A phenylalanine on a strand of the quinol monooxygenase YgiN from Bacillaceae marked the site addressed by this nanobody series. In the starting model, the binder's CDR3 lay against that residue and a neighbouring helix, while CDR2 met the helix's glutamates and the loop beyond them. All structures and changes in binding described here were predicted by computation, and none was measured.

Target sequence: MNQNVHIFMEYKVKSGKEQLYEQTMVDIAEAMSEYGVINFRWYQAADQPNLYVELFEIPALSHYHTLKEERGSKNHPVFRKLDETIEGGLEKIHCWAFYEKTSELGY

Starting nanobody sequence: EVQLVESGGGLVKPGGSLRLSCAASGFPIDSLPTAWFRQAPGKEREFVSAIGKNGRTFYADSVKGRFTISRDNAKNSLYLQMNSLRAEDTAVYYCAAESRRGVNLNYAYWGQGTLVTVSS

This is the structural model for those sequences.
């Protein structure tokens, strides 16, 4: 059975950089589409104004590890643009990878 | 208007091969990420393979090494070469293309599907 991995990427945006960050995310989403990302969604936390989450699926854990490395790289021509907008830089992008659970899956 | 039309499905014995085609209209095939998904009876639709605008390819673990995604820009078509087919590859195969709404990305364009049956 082949199951997509569900990815959360969470970070805080620097105070005063929200507009630049949000403008940059157009470019980030374009670049994400080239990594096999499925159903990309972007959120600001409802009760923590500087906190943002990216939520998406990717077809395999190995593809996720590749993307995670690229997202943390100051050498990627697009992803590096977030470094100046994130509190603590790209290293502070917190990533989690999950398989969806349901009560009806045979496992 | 975006349209995707799959073809090439059929009955094949285990170990055999099939090549699926997806004719695209309304957009250049290399202007959006495109993908193959499949759905077996009674199961949820699952990812098979994708090719990005830049030509980078992605495969589900279950098909890696057996299936090859490709495209032909001149024919505006997406392909899936399926080798070493197994009974568990039996499914309706769908061609899909990504759509973007602002930052959010979905596979929003879908073909009608083509049936692949792998049976002895």
């Amino acid at each position: 059975m082949n199951q997509n991995v569900h990815i959360f990427m969470e970070y805080k945006v620097k105070s005063g950089k929200e507009q630049l960050y949000e403008q940059t995310m157009v470019d980030i989403a374009e670049a994400m589409s080239e990594y096999g990302v499925i159903n990309f969604r972007w959120y600001q936390a409802a009760d923590q104004p500087n906190l943002y989450v990216e939520l998406f699926e990717i077809p395999a854990l190995s593809h996720y590890h590749t993307l995670k490395e690229e997202r943390g790289s100051k050498n990627h021509p697009v992803f590096r643009k977030l470094d100046e907008t994130i509190e603590g830089g790209l290293e502070k992008i917190h990533c989690w990878a999950f398989y969806e659970k349901t009560s009806e899956l045979g496992y | 208007e975006v349209q995707l039309v799959e073809s090439g499905g059929g009955l094949v014995k285990p170990g055999g091969s099939l090549r699926l085609s997806c004719a695209a209209s309304g957009f250049p095939i290399d202007s959006l990420p495109t993908a193959w998904f499949r759905q077996a009876p009674g199961k949820e639709r699952e990812f098979v393979s994708a090719i990005g605008k830049n030509g980078r390819t992605f495969y589900a673990d279950s098909v890696k090494g057996r299936f090859t995604i490709s495209r032909d820009n001149a024919k505006n078509s997406l392909y899936l070469q399926m080798n070493s087919l197994r009974a568990e590859d039996t499914a309706v195969y769908y061609c899909a293309a990504e759509s973007r709404r602002g930052v959010n990305l979905n596979y929003a364009y879908w073909g009608q599907g083509t049936l692949v049956t792998v049976s002895s």

Residues were numbered sequentially along each chain, without an antibody numbering scheme. Every substitution was made in the binder, and each design was built on and compared with the best one so far, called the template.

## Design 1: Arg100Asn

Arg100Asn in CDR3 reduced predicted binding. The arginine had formed a salt bridge with target Glu30 and a hydrogen bond to the backbone of target Val26. The variant could not be placed reliably, but asparagine was probably too short to reach that backbone.

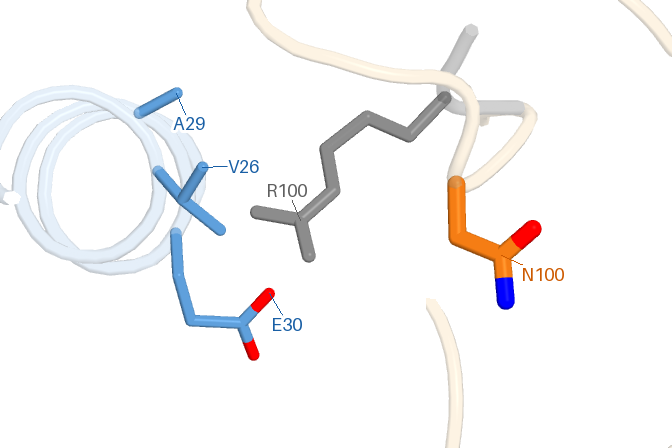
Arg100Asn is laid onto the earlier design's pose, with the old side chain in gray, the new one in orange and target Val26, Ala29 and Glu30 in blue. Each close-up shows one of several predicted models, with close polar atoms joined by dashes; the text goes by what most predictions agree on, which may be fewer bonds.

## Design 2: Lys53Ser

With Lys53Ser in CDR2, predicted binding was reduced. The lysine had paired with target Glu30 and rested against target Glu34, to which it also made a backbone hydrogen bond. No dependable complex emerged, plausibly because serine offered this acidic patch neither charge nor reach.

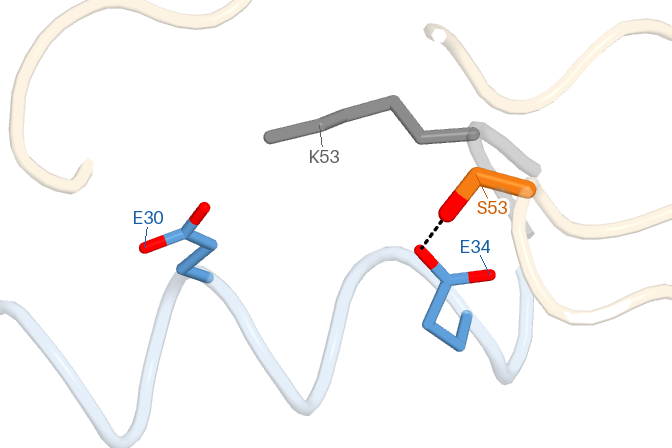
Lys53Ser is shown beside target Glu30 and Glu34.

## Design 3: Arg56Ile

The CDR2 substitution Arg56Ile reduced predicted binding. Arginine had lain along target Tyr35 and hydrogen-bonded to it. The variant's position was uncertain, although a short, branched side chain with no hydrogen-bond donor would be unlikely to fill both roles.

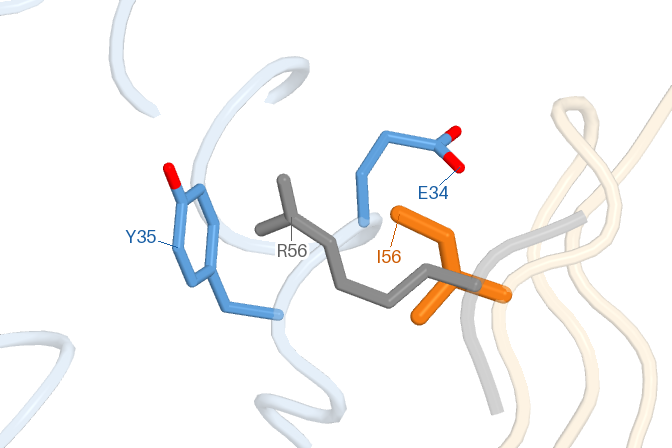
Arg56Ile is shown with target Glu34 and Tyr35.

## Design 4: Leu105Asp

Leu105Asp in CDR3 gave reduced predicted binding. The leucine had nestled against target Ser33 and Phe40, with backbone hydrogen bonds along target Asn39 to Arg41. The new complex was not well defined, and burying a carboxylate beside an aromatic ring was a likely cost.

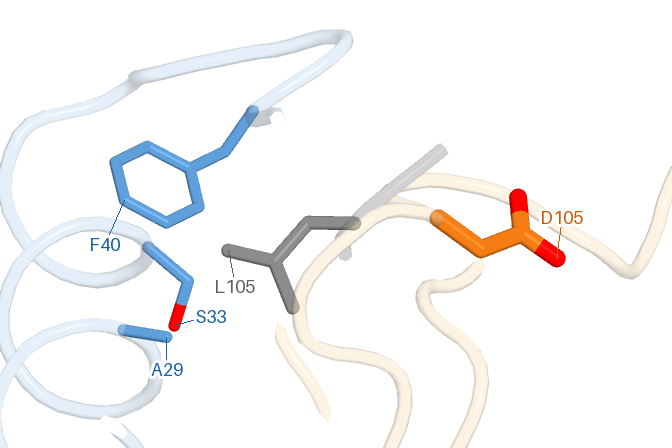
Leu105Asp is shown among target Ala29, Ser33 and Phe40.

## Design 5: Pro33Leu

After Pro33Leu in CDR1, predicted binding was reduced, and the starting design remained the template. Binder Pro33 had sat against target Ser33. Leucine may have crowded that spot or freed a loop that proline held rigid, but no trustworthy arrangement was available to distinguish these explanations.

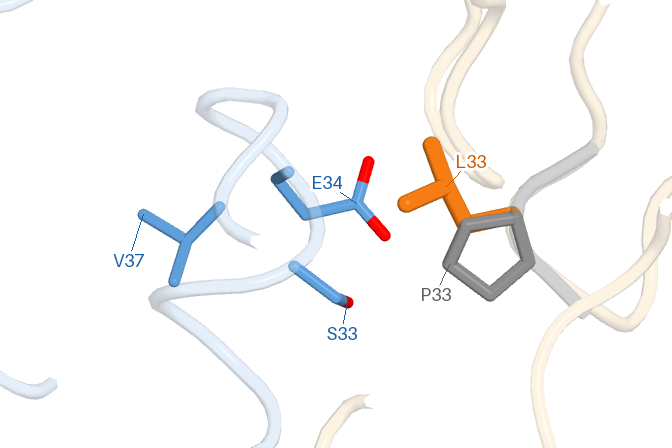
Pro33Leu is shown near target Ser33, Glu34 and Val37.

## Design 6: Arg100Gln

Arg100Gln in CDR3 greatly improved predicted binding and was carried forward in the template. Glutamine gave up the salt bridge, kept the hydrogen bond to the backbone of target Val26, and settled against target Ala29 and Glu30. One methylene longer than asparagine and more compact than arginine, it apparently fitted the helix in a way that mattered more than charge pairing.

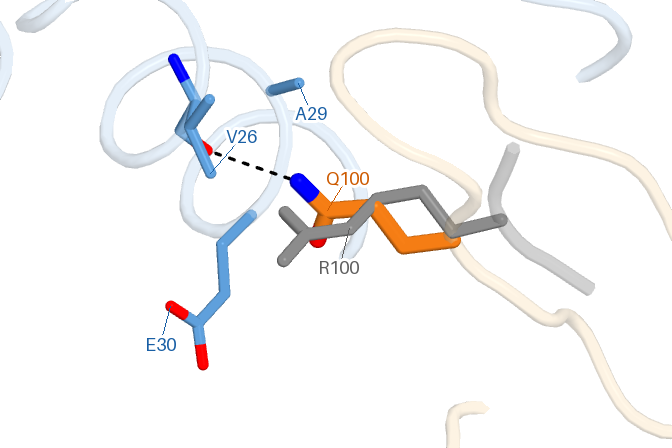
Arg100Gln is shown with target Val26, Ala29 and Glu30.

## Design 7: Asn106Gly

Asn106Gly in CDR3 sharply reduced predicted binding. The asparagine had hydrogen-bonded to target Arg41, and the variant found no convincing position. Besides removing that side chain, glycine may have loosened the backbone next to binder Leu105, where the loop paired with the target strand.

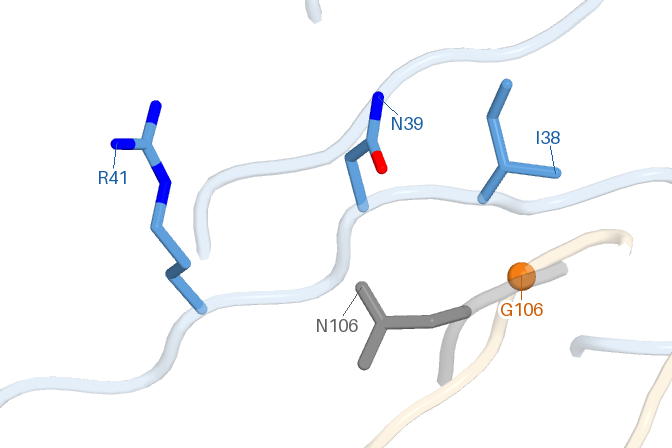
Asn106Gly is shown beside target Ile38, Asn39 and Arg41.

## Design 8: Glu98Asp

With Glu98Asp near the start of CDR3, predicted binding was greatly reduced. Glutamate had only grazed target Ser33, Val37 and Ile38, and the variant gave no reliable complex, so the contacts did not explain the loss. Since the charge was conserved, the longer side chain may have helped to support the loop's shape.

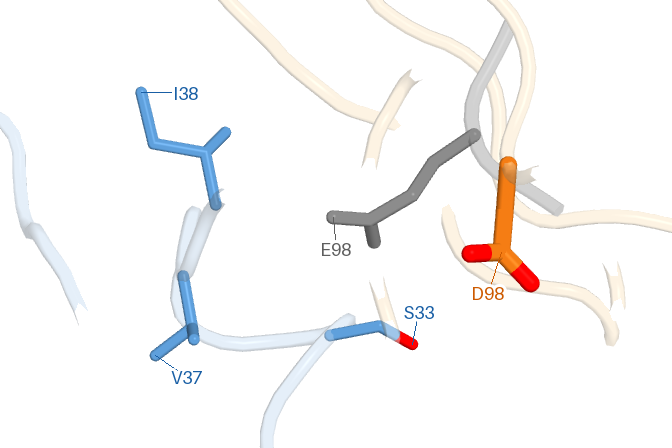
Glu98Asp is shown near target Ser33, Val37 and Ile38.

## Design 9: Gln100Phe

Gln100Phe in CDR3 reduced predicted binding by a wide margin. A phenyl ring could not reproduce glutamine's hydrogen bond to the backbone of target Val26, and was probably awkward against target Ala29 and Glu30. Although the new geometry was unresolved, the result was consistent with a need for a slender, polar side chain.

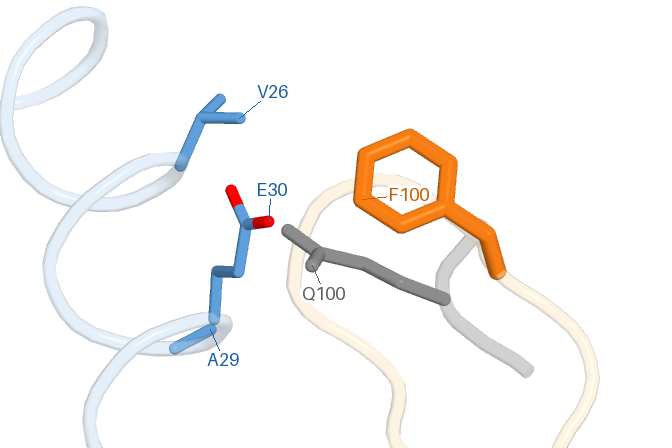
Gln100Phe is shown with target Val26, Ala29 and Glu30.

## Design 10: Leu105Ile

The CDR3 substitution Leu105Ile greatly reduced predicted binding. In this template, leucine occupied a niche lined by target Ala29, Met32, Ser33 and Phe40, whereas the variant could not be positioned with confidence. Isoleucine is similarly hydrophobic but branches closer to the backbone, which suggested that the niche was sensitive to shape.

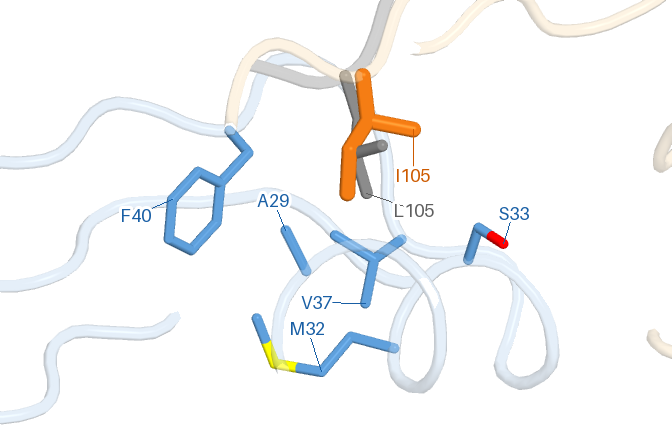
Leu105Ile is shown among target Ala29, Met32, Ser33, Val37 and Phe40.

## Design 11: Asn106Ser

Asn106Ser in CDR3 improved predicted binding and joined Arg100Gln in the template. The hydrogen bond to target Arg41 disappeared, and serine only brushed target Asn39 and Arg41. Meanwhile, binder Asn104 came to rest against target Arg41, and binder Val103 lost contact with target Ala29.

The asparagine's hydrogen bond was therefore dispensable. A small side chain may have let the loop settle without the excess flexibility of glycine.

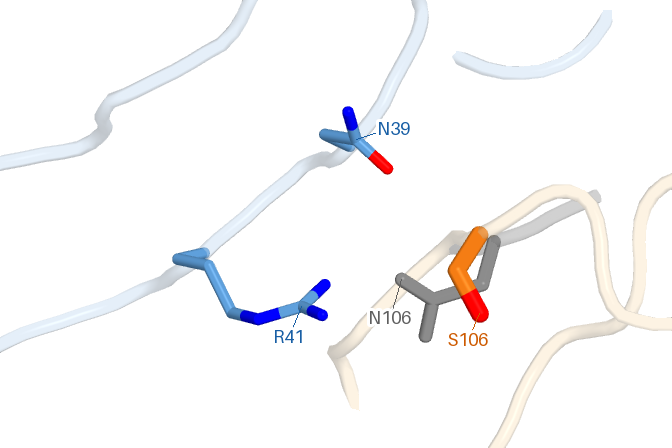
Asn106Ser is shown beside target Asn39 and Arg41.

## Design 12: Asn104Asp

After Asn104Asp in CDR3, predicted binding was strongly reduced. Asparagine had leaned on target Arg41, so a salt bridge was chemically conceivable, yet no credible complex resulted. The cause was unclear, though stripping water from a carboxylate can cost more than a nearby positive charge repays.

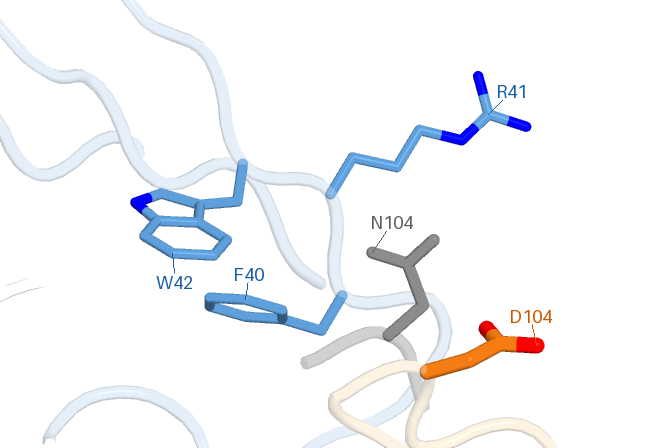
Asn104Asp is shown with target Phe40, Arg41 and Trp42.

## Design 13: Asn54Lys

Asn54Lys in CDR2 left predicted binding essentially unchanged and was not retained. The backbone hydrogen bond to target Glu34 persisted, while packing against that residue was lost and no salt bridge appeared. This position seemed to contribute mainly through the backbone.

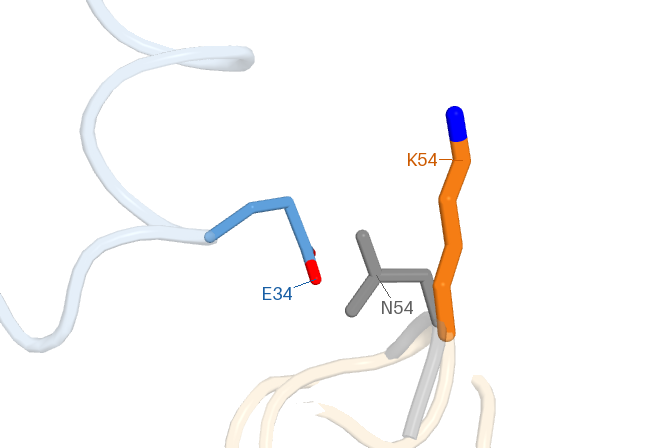
Asn54Lys is shown next to target Glu34.

## Design 14: Gly52Ser

With Gly52Ser in CDR2, predicted binding improved, and this design became the template. Glycine had scarcely reached target Glu34, whereas serine lay against it and formed a hydrogen bond. Elsewhere, binder Ser62 gained contact with target Asn2, and binder Lys53 lost its packing against target Glu34. A small hydroxyl donor suits a glutamate partner and probably accounted for the gain.

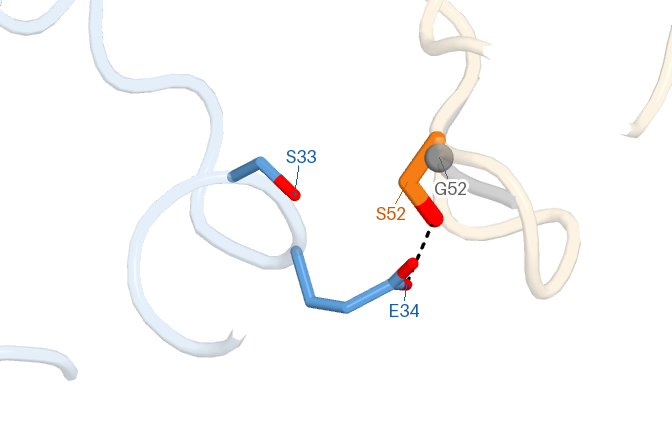
Gly52Ser is shown beside target Ser33 and Glu34.

## Design 15: Leu105Ser

Leu105Ser in CDR3 reduced predicted binding. Serine kept the backbone hydrogen bonds to target Phe40 and Arg41 and added a side-chain bond to the Phe40 backbone, but lost the bond to target Asn39 and leucine's packing in the niche.

Binder Val103 gained contact with target Ala29, and binder Asn104 bonded to the backbone of target Trp42. However, binder Gln100 lost its hold on target Val26 and Ala29, and binder Lys53 lost its backbone bond to target Glu34. The new contacts apparently could not compensate for an empty niche and a looser grip on the helix.

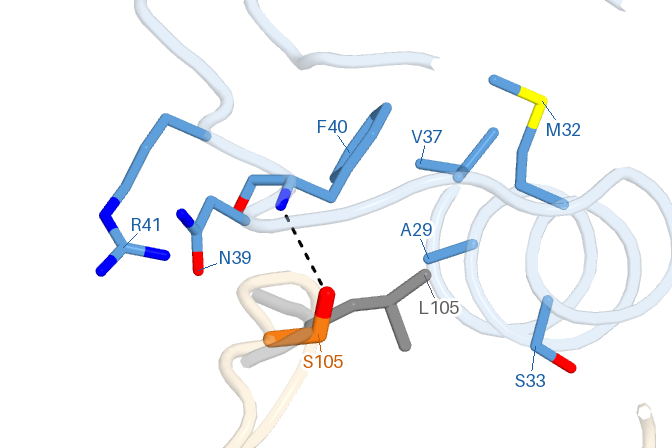
Leu105Ser is shown among target Ala29, Met32, Ser33, Val37, Asn39, Phe40 and Arg41.

## Design 16: Leu105Ile

Leu105Ile, now in a template carrying Ser52 and Ser106, reduced predicted binding. Isoleucine preserved the backbone pairing with target Asn39 and Phe40 and still touched target Ala29 and Phe40. It lost contact with target Met32 and Ser33 and the backbone bond to target Arg41, while binder Ser62 left target Asn2. This supported the inference that leucine's shape filled the niche more completely.

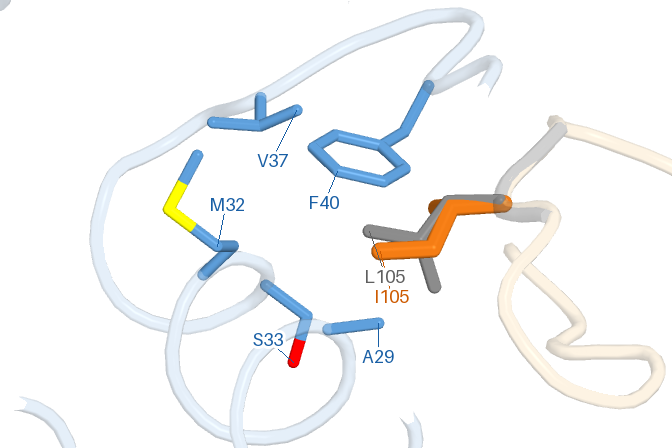
Leu105Ile is shown with target Ala29, Met32, Ser33, Val37 and Phe40.

## Design 17: Phe58Met

The CDR2 substitution Phe58Met greatly reduced predicted binding. Methionine met target Tyr35, Gly36 and His63, just as phenylalanine had. Binder Leu105 gained contact with target Val37, but binder Phe47 and Gln100 parted from target Ile38 and Ala29, respectively, and binder Lys53 lost its backbone bond to target Glu34. The flat, rigid ring may have seated the wider interface in a way that a flexible chain could not.

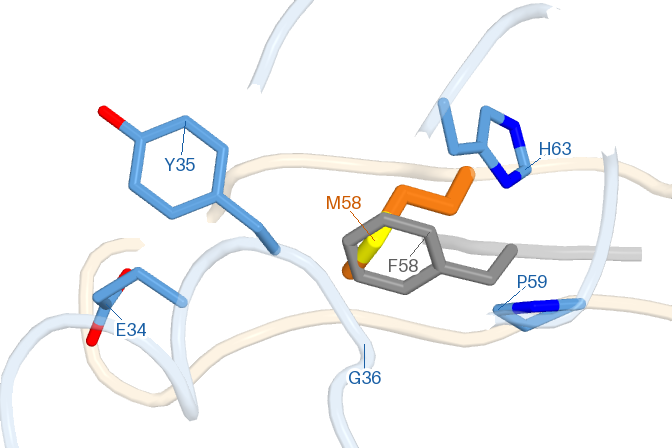
Phe58Met is shown near target Glu34, Tyr35, Gly36, Pro59 and His63.

## Design 18: Glu98Tyr

Glu98Tyr in CDR3 gave reduced predicted binding. Where glutamate had made only glancing contact, tyrosine pressed against target Ser33 and hydrogen-bonded to the backbone of target Val37. However, binder Leu105 lost target Met32 and Ser33, and binder Gln100 lost target Ala29. The ring probably displaced more valuable contacts, and together with the aspartate result this suggested that glutamate's dimensions suited the loop.

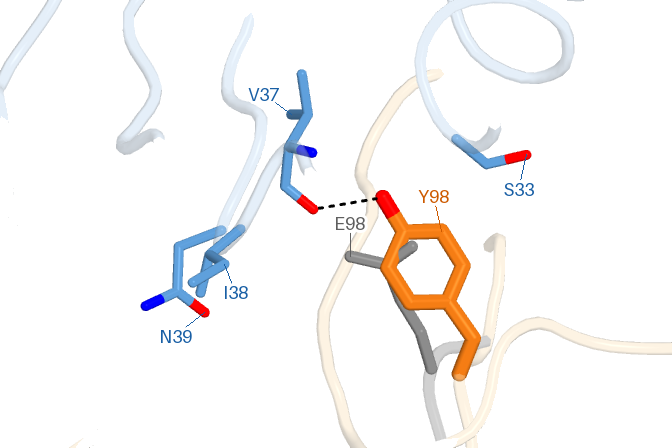
Glu98Tyr is shown beside target Ser33, Val37, Ile38 and Asn39.

## Final design and site preferences

The best design was Design 14, Gly52Ser + Arg100Gln + Asn106Ser. Its predicted binding was greatly improved over the start, and its interface was modelled with confidence.

Final nanobody sequence: EVQLVESGGGLVKPGGSLRLSCAASGFPIDSLPTAWFRQAPGKEREFVSAISKNGRTFYADSVKGRFTISRDNAKNSLYLQMNSLRAEDTAVYYCAAESQRGVNLSYAYWGQGTLVTVSS

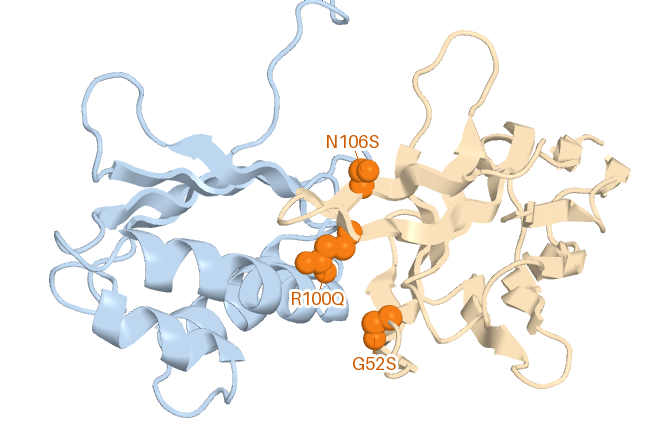
The whole final complex is shown with the target in pale blue, the binder in pale orange and the side chains that differ from the start as orange spheres.

In the binder's CDR3, the predictions favored leucine at 105, filling the niche beside target Phe40 while its backbone paired with the strand, and glutamine at 100, lying along the helix and bonding to target Val26. They also favored neutral asparagine at 104, a small serine at 106 and glutamate at 98. Binder Val103 covered target Met25, Val26, Phe40 and Trp42, and binder Phe47 and Tyr107 met target Ile38, although these positions were not varied.

In CDR2, the predictions favored a small hydrogen-bond donor at 52 facing target Glu34 and a long, positive side chain at 53 facing target Glu30. Arginine at 56 and an aromatic ring at 58 were preferred against target Tyr35, while position 54 tolerated lysine. In CDR1, proline was preferred to leucine at 33.

The changes to avoid in the binder were aspartate at 98, 104 or 105, aromatic bulk at 98 or 100, glycine at 106, and a smaller or differently branched side chain at 105. Overall, the predictions favored a close fit to the target's helix and strand over added charges or hydrogen bonds that came at the expense of that fit.